User: The target is a transposase IS200-like domain-containing protein from a viral metagenome, possibly just one domain of it, and the binder is a nanobody.

Target sequence: MSADHIHFFLNLRDHIKLYHWQTHIYARHIATDKMLETFEKSIDSFVEIYIGKYGRPKITGKNAEITLHNLTEPGVIRVINAAIKYLQGPLTKSLKAAADTDLINIRDEMIAELNQLLYLFTLH

Starting nanobody: QLQLVESGGGLVQAGGSMRLSCAASGTFDIIVFGWHRQAPGKQRELVAKIFAELPKYDDSVKGRFTISRDNTKNTVYLQMNSLKVEDTAVYYCAAGESYYDVGDYWGQGTQVTVSS

Here is the predicted structure of the unmutated complex.
Amino acid sequence: MSADHIHFFLNLRDHIKLYHWQTHIYARHIATDKMLETFEKSIDSFVEIYIGKYGRPKITGKNAEITLHNLTEPGVIRVINAAIKYLQGPLTKSLKAAADTDLINIRDEMIAELNQLLYLFTLH
Amino acid sequence: QLQLVESGGGLVQAGGSMRLSCAASGTFDIIVFGWHRQAPGKQRELVAKIFAELPKYDDSVKGRFTISRDNTKNTVYLQMNSLKVEDTAVYYCAAGESYYDVGDYWGQGTQVTVSS
């Protein structure tokens, strides 16, 4: 259901933004700033195309809440890796291989952006 | 392929603490895990779930229960504090393929009994 994907995107973006403000590692502060700029555009494109194809979801129940958590430096890395797995698994399973090549392309770009962020996290 | 095995249940007095463990075997390195419980005569209900470092709790257990995972052991835990008689149930470890659906895979369950 597209409401689950919307909540996933907002929850991920909000936690990376919170981490961006909380981290004491300047290189990671800059890396997340750059990532958030491009990732926000990728989210917007994905959601707009998804809605155009499959309709506007009503946000209710479990998808109406985001609980913010402080992330440690190892914790944010685990969240980024889990997000990549979500994009590769659950999100992909909701897409049609032939009909949704446009959404799959954007999903690939999102995965690339998250992997690039992990690479930038190895710099100091 | 994914196998979930619970342990740690038993008898405990009200106000006490207990820690449940769920060992996962298979190829899931990062998945959504959760704990459900089923009291006698009631439907199975979600207690807690965890996506990476991001837990979510049912309102009835907030502040008393903590879900966590140990990535090195591929194990999920439920720490239960300030236990109440109404927490008596069979507790099931669960895992899911989606962010919000932790009910695709189930363990056998472990009994937790809270006596007054």

Where do they meet?

Expert: The site spans target helices bearing Asp4, His7, Arg78, Val79 and Tyr86, plus a loop around His69. All structures and effects discussed here are predictions, with no binding measurements behind them. Numbering is sequential along each chain and follows no antibody scheme.

User: Each trial builds on the best design so far, the incumbent. In the nanobody's CDR3, Tyr100 touches target Asp4, His7 and Lys62 and hydrogen-bonds to His7. What does Tyr100→Asp do?

Expert: Predicted binding is about the same, so the starting design stays. Asp100 makes a backbone hydrogen bond with target Asp4 but brings like charges together. Binder Tyr99 picks up a hydrogen bond to target His7, which may compensate.

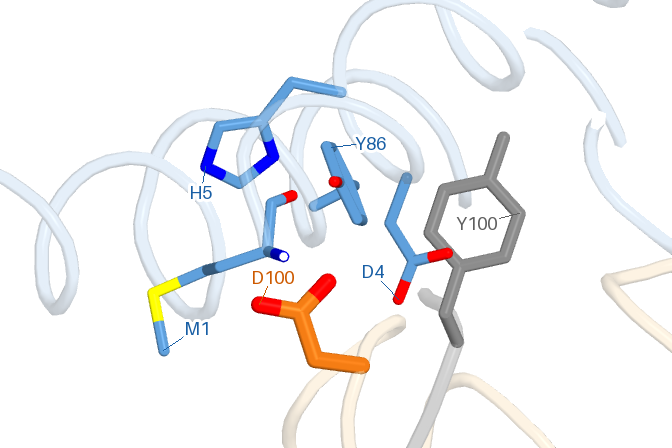
Tyr100→Asp, with the old binder overlaid on the new pose, shows the old side chain in gray, the new in orange, and target residues including Asp4 and Tyr86 in blue. Each close-up shows one of several predicted models, with close polar atoms joined by dashes; the text goes by what most predictions agree on, which may be fewer bonds.

User: In CDR2, Glu53 lies against target Gly75 and forms a salt bridge with Arg78. How does Glu53→Met fare?

Expert: Computed binding goes down, and the variant has no reliable placement on the target. Methionine is uncharged, so losing the attraction to Arg78 is the likely cause.

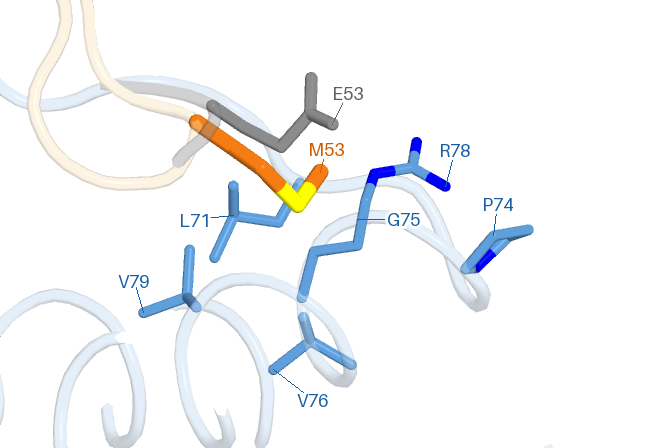
Glu53→Met is overlaid on the earlier pose beside target Gly75, Arg78 and Val79.

User: Phe51, also in CDR2, rests on target Ala82. What about Phe51→Ile?

Expert: Predicted binding is weaker, with no dependable pose to inspect. A flat ring may cover the surface over a small alanine better than branched isoleucine can, although both are hydrophobic.

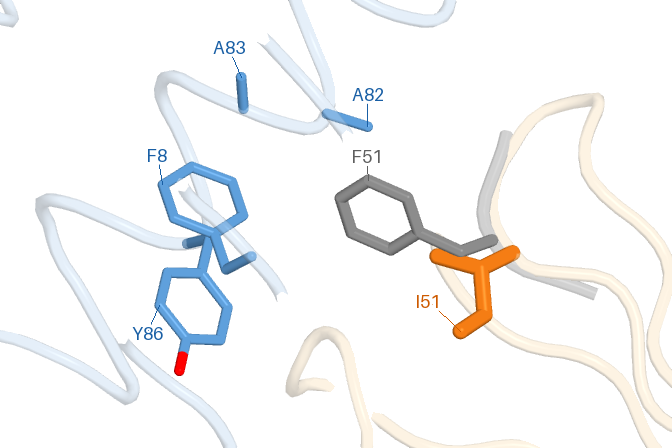
Phe51→Ile appears with target Phe8, Ala82 and Tyr86.

User: Val32 in CDR1 has no steady contact with the target. What happens with Val32→Tyr?

Expert: Computed binding holds level, and valine stays. The tyrosine only grazes target Ala82 and Tyr86, while binder Tyr99 loses its contact with Tyr86, so the added bulk seems to bring no net benefit.

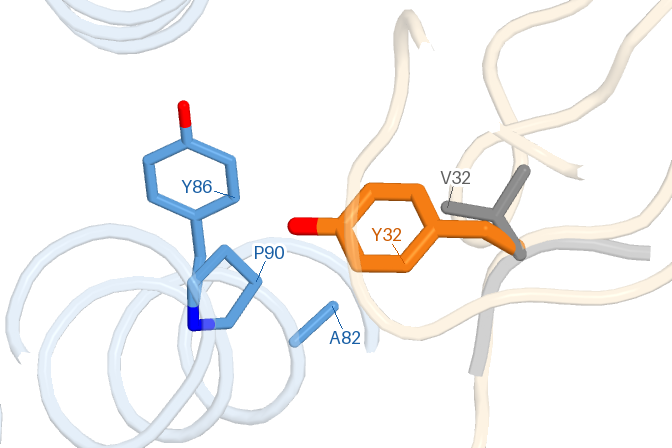
Val32→Tyr is shown near target Ala82, Tyr86 and Pro90.

User: And Tyr100→Ser, replacing the ring that meets target Asp4, His7 and Lys62?

Expert: Predicted binding hardly moves, so the incumbent stands. Ser100 touches and hydrogen-bonds to target Asp4. Binder Tyr99 again bonds to target His7, binder Lys56 reaches that histidine too, and binder Glu53 meets target Val79. Other residues apparently cover for the missing ring.

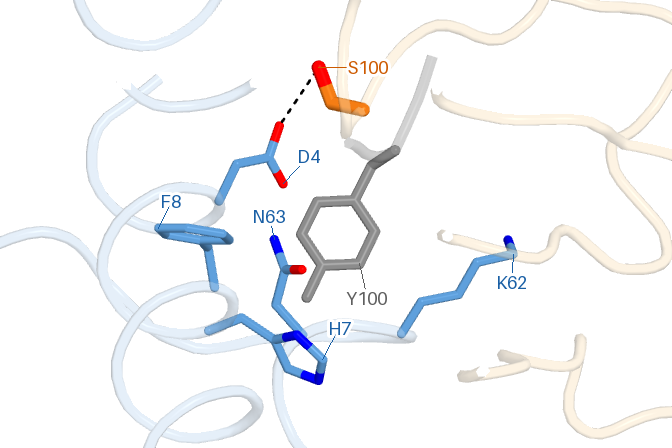
Tyr100→Ser is drawn with target Asp4, His7 and Lys62.

User: Ala52 in CDR2 sits against target Arg78 and Val79. What comes of Ala52→Tyr?

Expert: It is a predicted loss, and the binding geometry becomes uncertain. Alanine probably sits too close to the helix for a large ring to fit in its place.

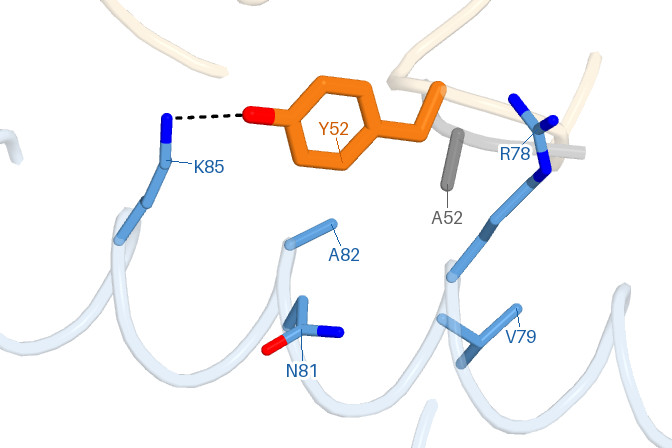
Ala52→Tyr appears beside target Arg78, Val79 and Ala82.

User: This trial combines Ala52→Trp, Pro55→Gly and Tyr100→Ala. Ala52 touches target Arg78 and Val79, Pro55 contacts target His69 with a backbone hydrogen bond, and Tyr100 meets target Asp4, His7 and Lys62. What is the result?

Expert: Computed binding goes down, leaving no trustworthy pose. Tryptophan could crowd the helix and glycine could loosen CDR2, but the mutations' effects cannot be separated.

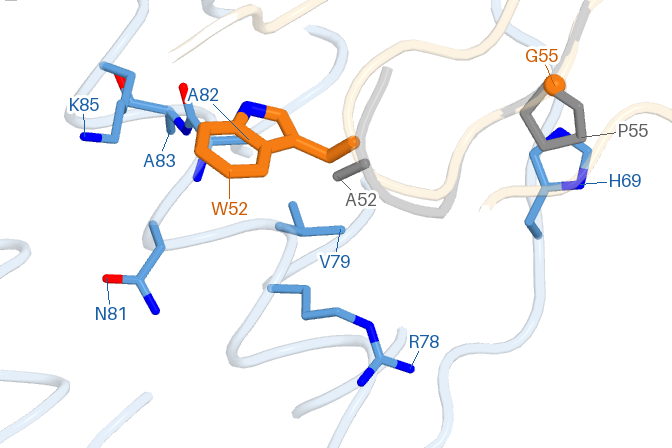
Ala52→Trp and Pro55→Gly are overlaid on the earlier pose near target His69, Arg78 and Val79.

User: Glu97 in CDR3 forms a salt bridge with target Lys93. What does Glu97→Asp change?

Expert: Predicted binding stays much the same, and glutamate is retained. The shorter aspartate loses the bridge and merely brushes target Pro90, which suggests that this charge pair contributes little.

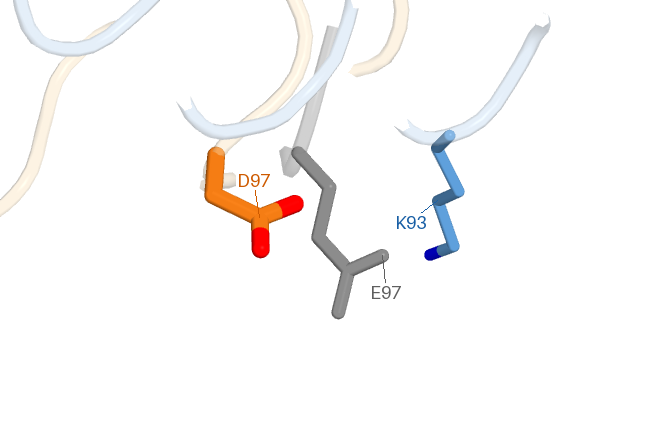
Glu97→Asp is shown with target Lys93.

User: What about Phe51→Ser, Glu53→Gln and Tyr99→Glu together? On the target, Phe51 covers Ala82, Glu53 pairs with Arg78, and Tyr99 lies against His7 and Tyr86.

Expert: The combination gives a predicted loss, and its contacts cannot be assigned reliably. Removing two aromatic rings and neutralizing Arg78's partner could each contribute.

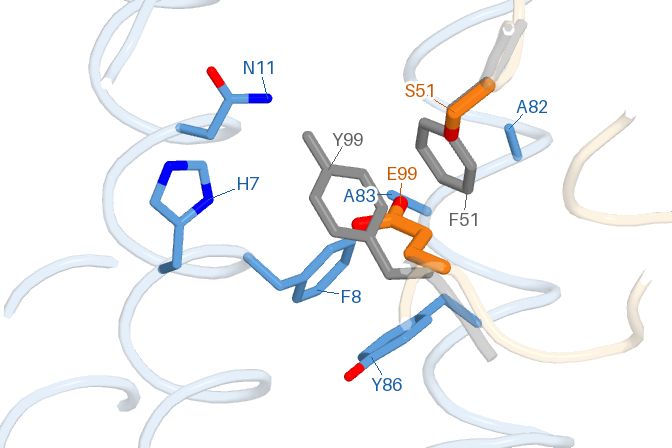
Tyr99→Glu and Phe51→Ser are superimposed on the earlier pose with target His7, Ala82 and Tyr86.

User: Another trial joins Glu53→Leu, Pro55→Gln and Ser98→His. Glu53 pairs with target Arg78, Pro55 meets target His69, and Ser98 in CDR3 skims target Tyr86 and Pro90. How does it compare?

Expert: Predicted binding is weaker, and no clear docking emerges. Leucine removes the charge at position 53, as methionine does, which may be enough, though the other mutations could also matter.

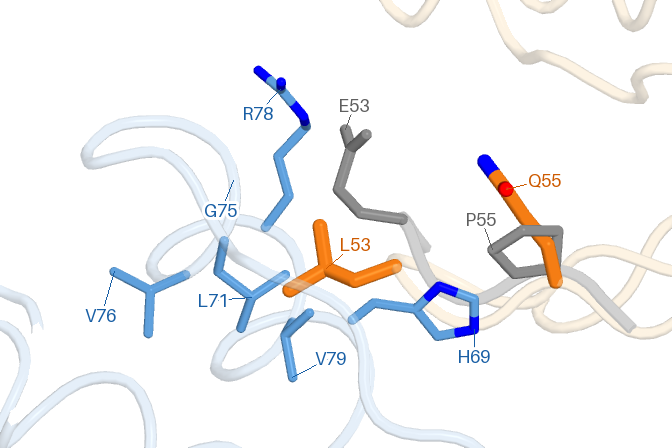
Glu53→Leu and Pro55→Gln are overlaid on the earlier pose beside target His69 and Arg78.

User: Take Phe51→Met, Glu97→Arg and Tyr100→Phe. The original residues contact target Ala82, Lys93 and the patch around His7, respectively. What follows?

Expert: Computed binding goes down, without a settled pose. Arginine might repel target Lys93, methionine lacks the ring at position 51, and phenylalanine lacks tyrosine's hydroxyl. None can be singled out.

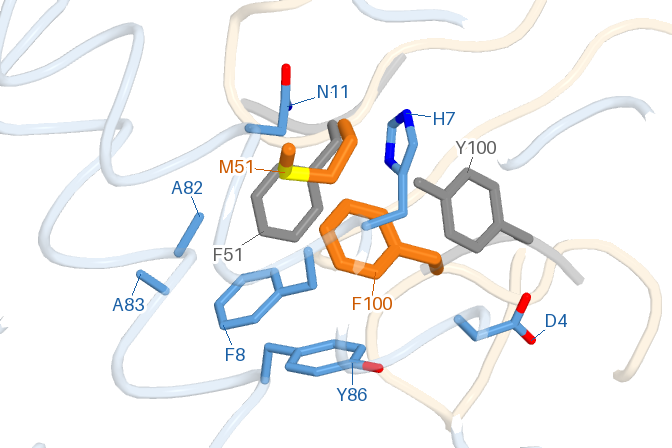
Tyr100→Phe and Phe51→Met are placed on the earlier pose near target Asp4, His7 and Ala82.

User: Leu54 in CDR2 nestles among target His15, His69 and Val79. What is the effect of Leu54→Lys?

Expert: A predicted loss follows, and the nanobody's placement is uncertain. This patch probably prefers a nonpolar side chain, since shielding lysine's charge from water is costly.

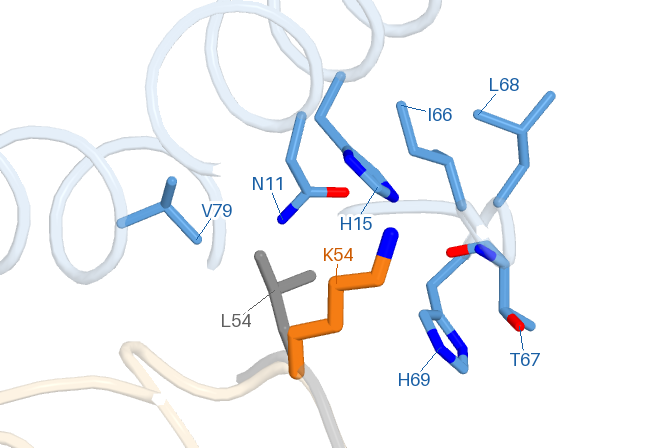
Leu54→Lys is overlaid on the earlier pose among target His15, His69 and Val79.

User: How do Phe51→Met, Leu54→Ser and Pro55→Tyr fare together? On the target, Phe51 touches Ala82, Leu54 touches His15, His69 and Val79, and Pro55 touches His69.

Expert: Predicted binding is weaker, so the starting design remains the incumbent. With no reliable pose, disrupted hydrophobic packing across CDR2 is only a plausible explanation.

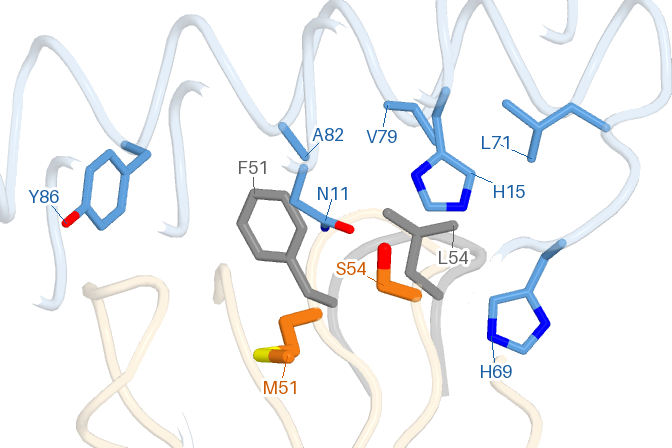
Leu54→Ser and Phe51→Met are superimposed on the earlier pose with target His15, Val79 and Ala82.

User: What about Glu53→Asp, where glutamate touches target Gly75 and bridges to Arg78?

Expert: Predicted binding is stronger, and this variant becomes the incumbent. Asp53 keeps the salt bridge with a side chain one carbon shorter. It may give up less flexibility on pairing, though the contacts alone do not explain the gain.

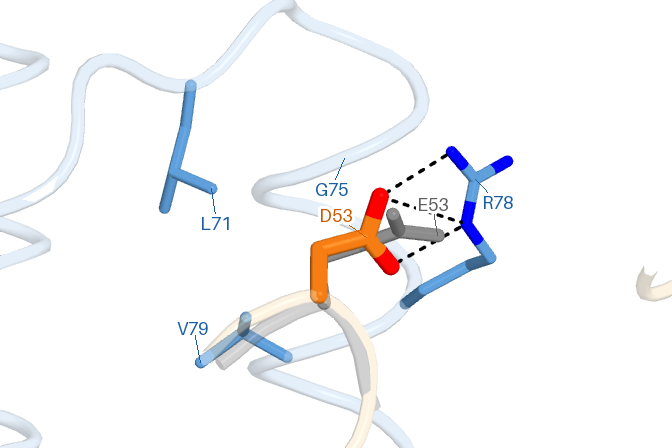
Glu53→Asp appears with target Gly75, Arg78 and Val79.

User: In this incumbent, Ile31 in CDR1 leans on target Lys85 and Pro90. What does Ile31→Glu do?

Expert: Computed binding is essentially unchanged, so isoleucine stays. Glu31 keeps only the Lys85 contact, without a salt bridge. Binder Tyr100 takes over target Phe8 and Tyr86 from binder Tyr99, which also loses a hydrogen bond to target Asn11. Binder Asp101 approaches the like-charged target Asp4. These shifts seem to balance out.

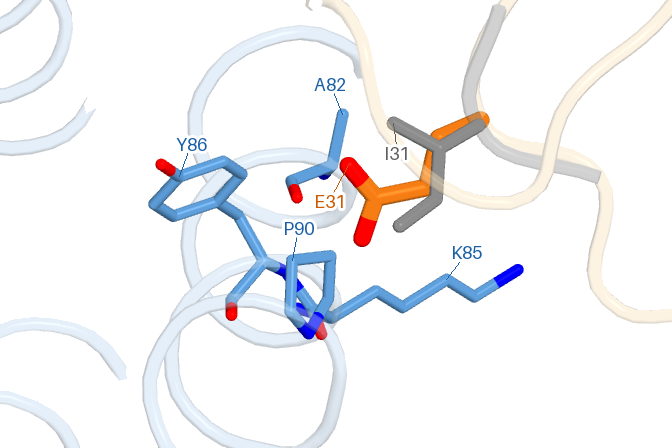
Ile31→Glu is drawn beside target Lys85, Tyr86 and Pro90.

User: Tyr100 now touches target Asp4 and His7, hydrogen-bonding to His7 and the backbone of Asp4. How does Tyr100→Met compare?

Expert: Computed binding goes up, and Met100 is carried forward with Asp53. It loses those hydrogen bonds but touches target Asp4, His7 and Asn63, while binder Lys56 gains a hydrogen bond to the backbone of target Glu65. Aspartate and serine already suggest that the ring is dispensable, and a long, flexible side chain may fit this surface better.

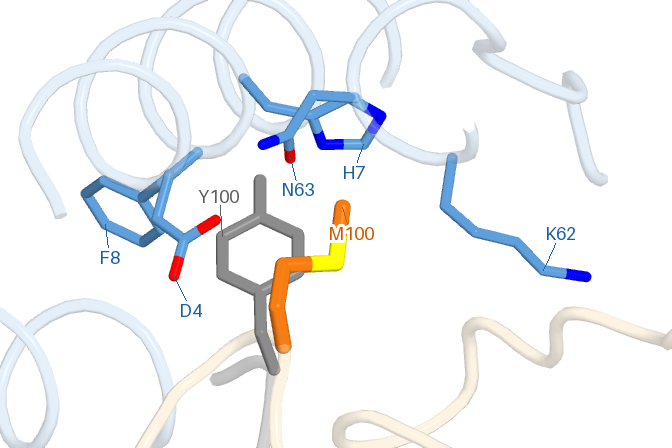
Tyr100→Met is shown with target Asp4, His7 and Asn63.

User: Consider Phe28→Ser, Ile30→Ala and Ile31→Met in CDR1. Phe28 and Ile30 lack steady target contacts, while Ile31 now meets target Lys85, Tyr86 and Pro90. What happens?

Expert: The trio brings a predicted gain and joins the incumbent. Ser28 and Ala30 make no steady contact either, and Met31 keeps isoleucine's partners. Binder Phe51 loses a contact with target Phe8, and binder Lys56 loses its hydrogen bond to the backbone of target Lys62. These contacts do not explain the improvement, and no single mutation can take the credit.

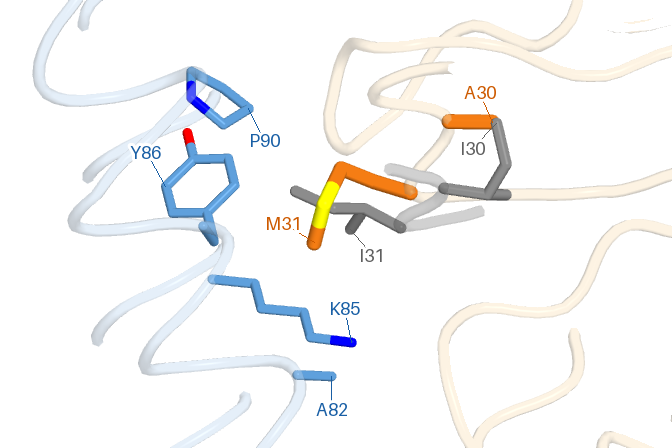
Ile31→Met and Ile30→Ala appear with target Lys85, Tyr86 and Pro90.

User: Which design is best overall?

Expert: It carries Phe28→Ser, Ile30→Ala, Ile31→Met, Glu53→Asp and Tyr100→Met. Its predicted binding is far stronger than the starting design's, and its interface is modelled with confidence.

Final nanobody: QLQLVESGGGLVQAGGSMRLSCAASGTSDAMVFGWHRQAPGKQRELVAKIFADLPKYDDSVKGRFTISRDNTKNTVYLQMNSLKVEDTAVYYCAAGESYMDVGDYWGQGTQVTVSS

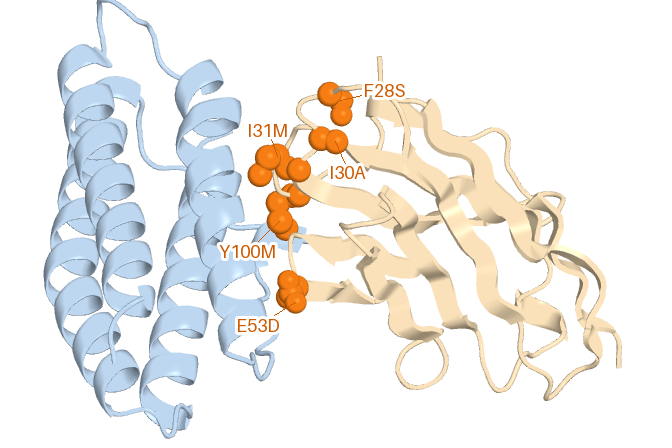
The whole final complex shows the target in pale blue and the nanobody in pale orange, with side chains that differ from the start as orange spheres.

User: What does this target want from a binder?

Expert: The predictions favor a closely fitting CDR2. That means an aromatic ring at binder position 51 over target Ala82, a small residue at 52 against Val79, and an acid at 53, preferably aspartate, for Arg78. Binder Leu54 supplies nonpolar contact with target His15, His69, Leu71 and Val79. Binder Pro55, never mutated alone, holds target His69, and binder Lys56 pairs with target Glu65.

In CDR3, Tyr99 lies against target Asp4, His7, Phe8 and Tyr86 and hydrogen-bonds to His7 and Asn11. Position 100 is more tolerant, with methionine favored among the residues tried. In CDR1, Met31 covers target Lys85, Tyr86 and Pro90, while Asp29 forms a salt bridge with target Lys93.

The predictions argue against replacing the binder's ring at 51 with isoleucine, adding bulk at 52, removing the charge at 53 or introducing a positive charge at 54.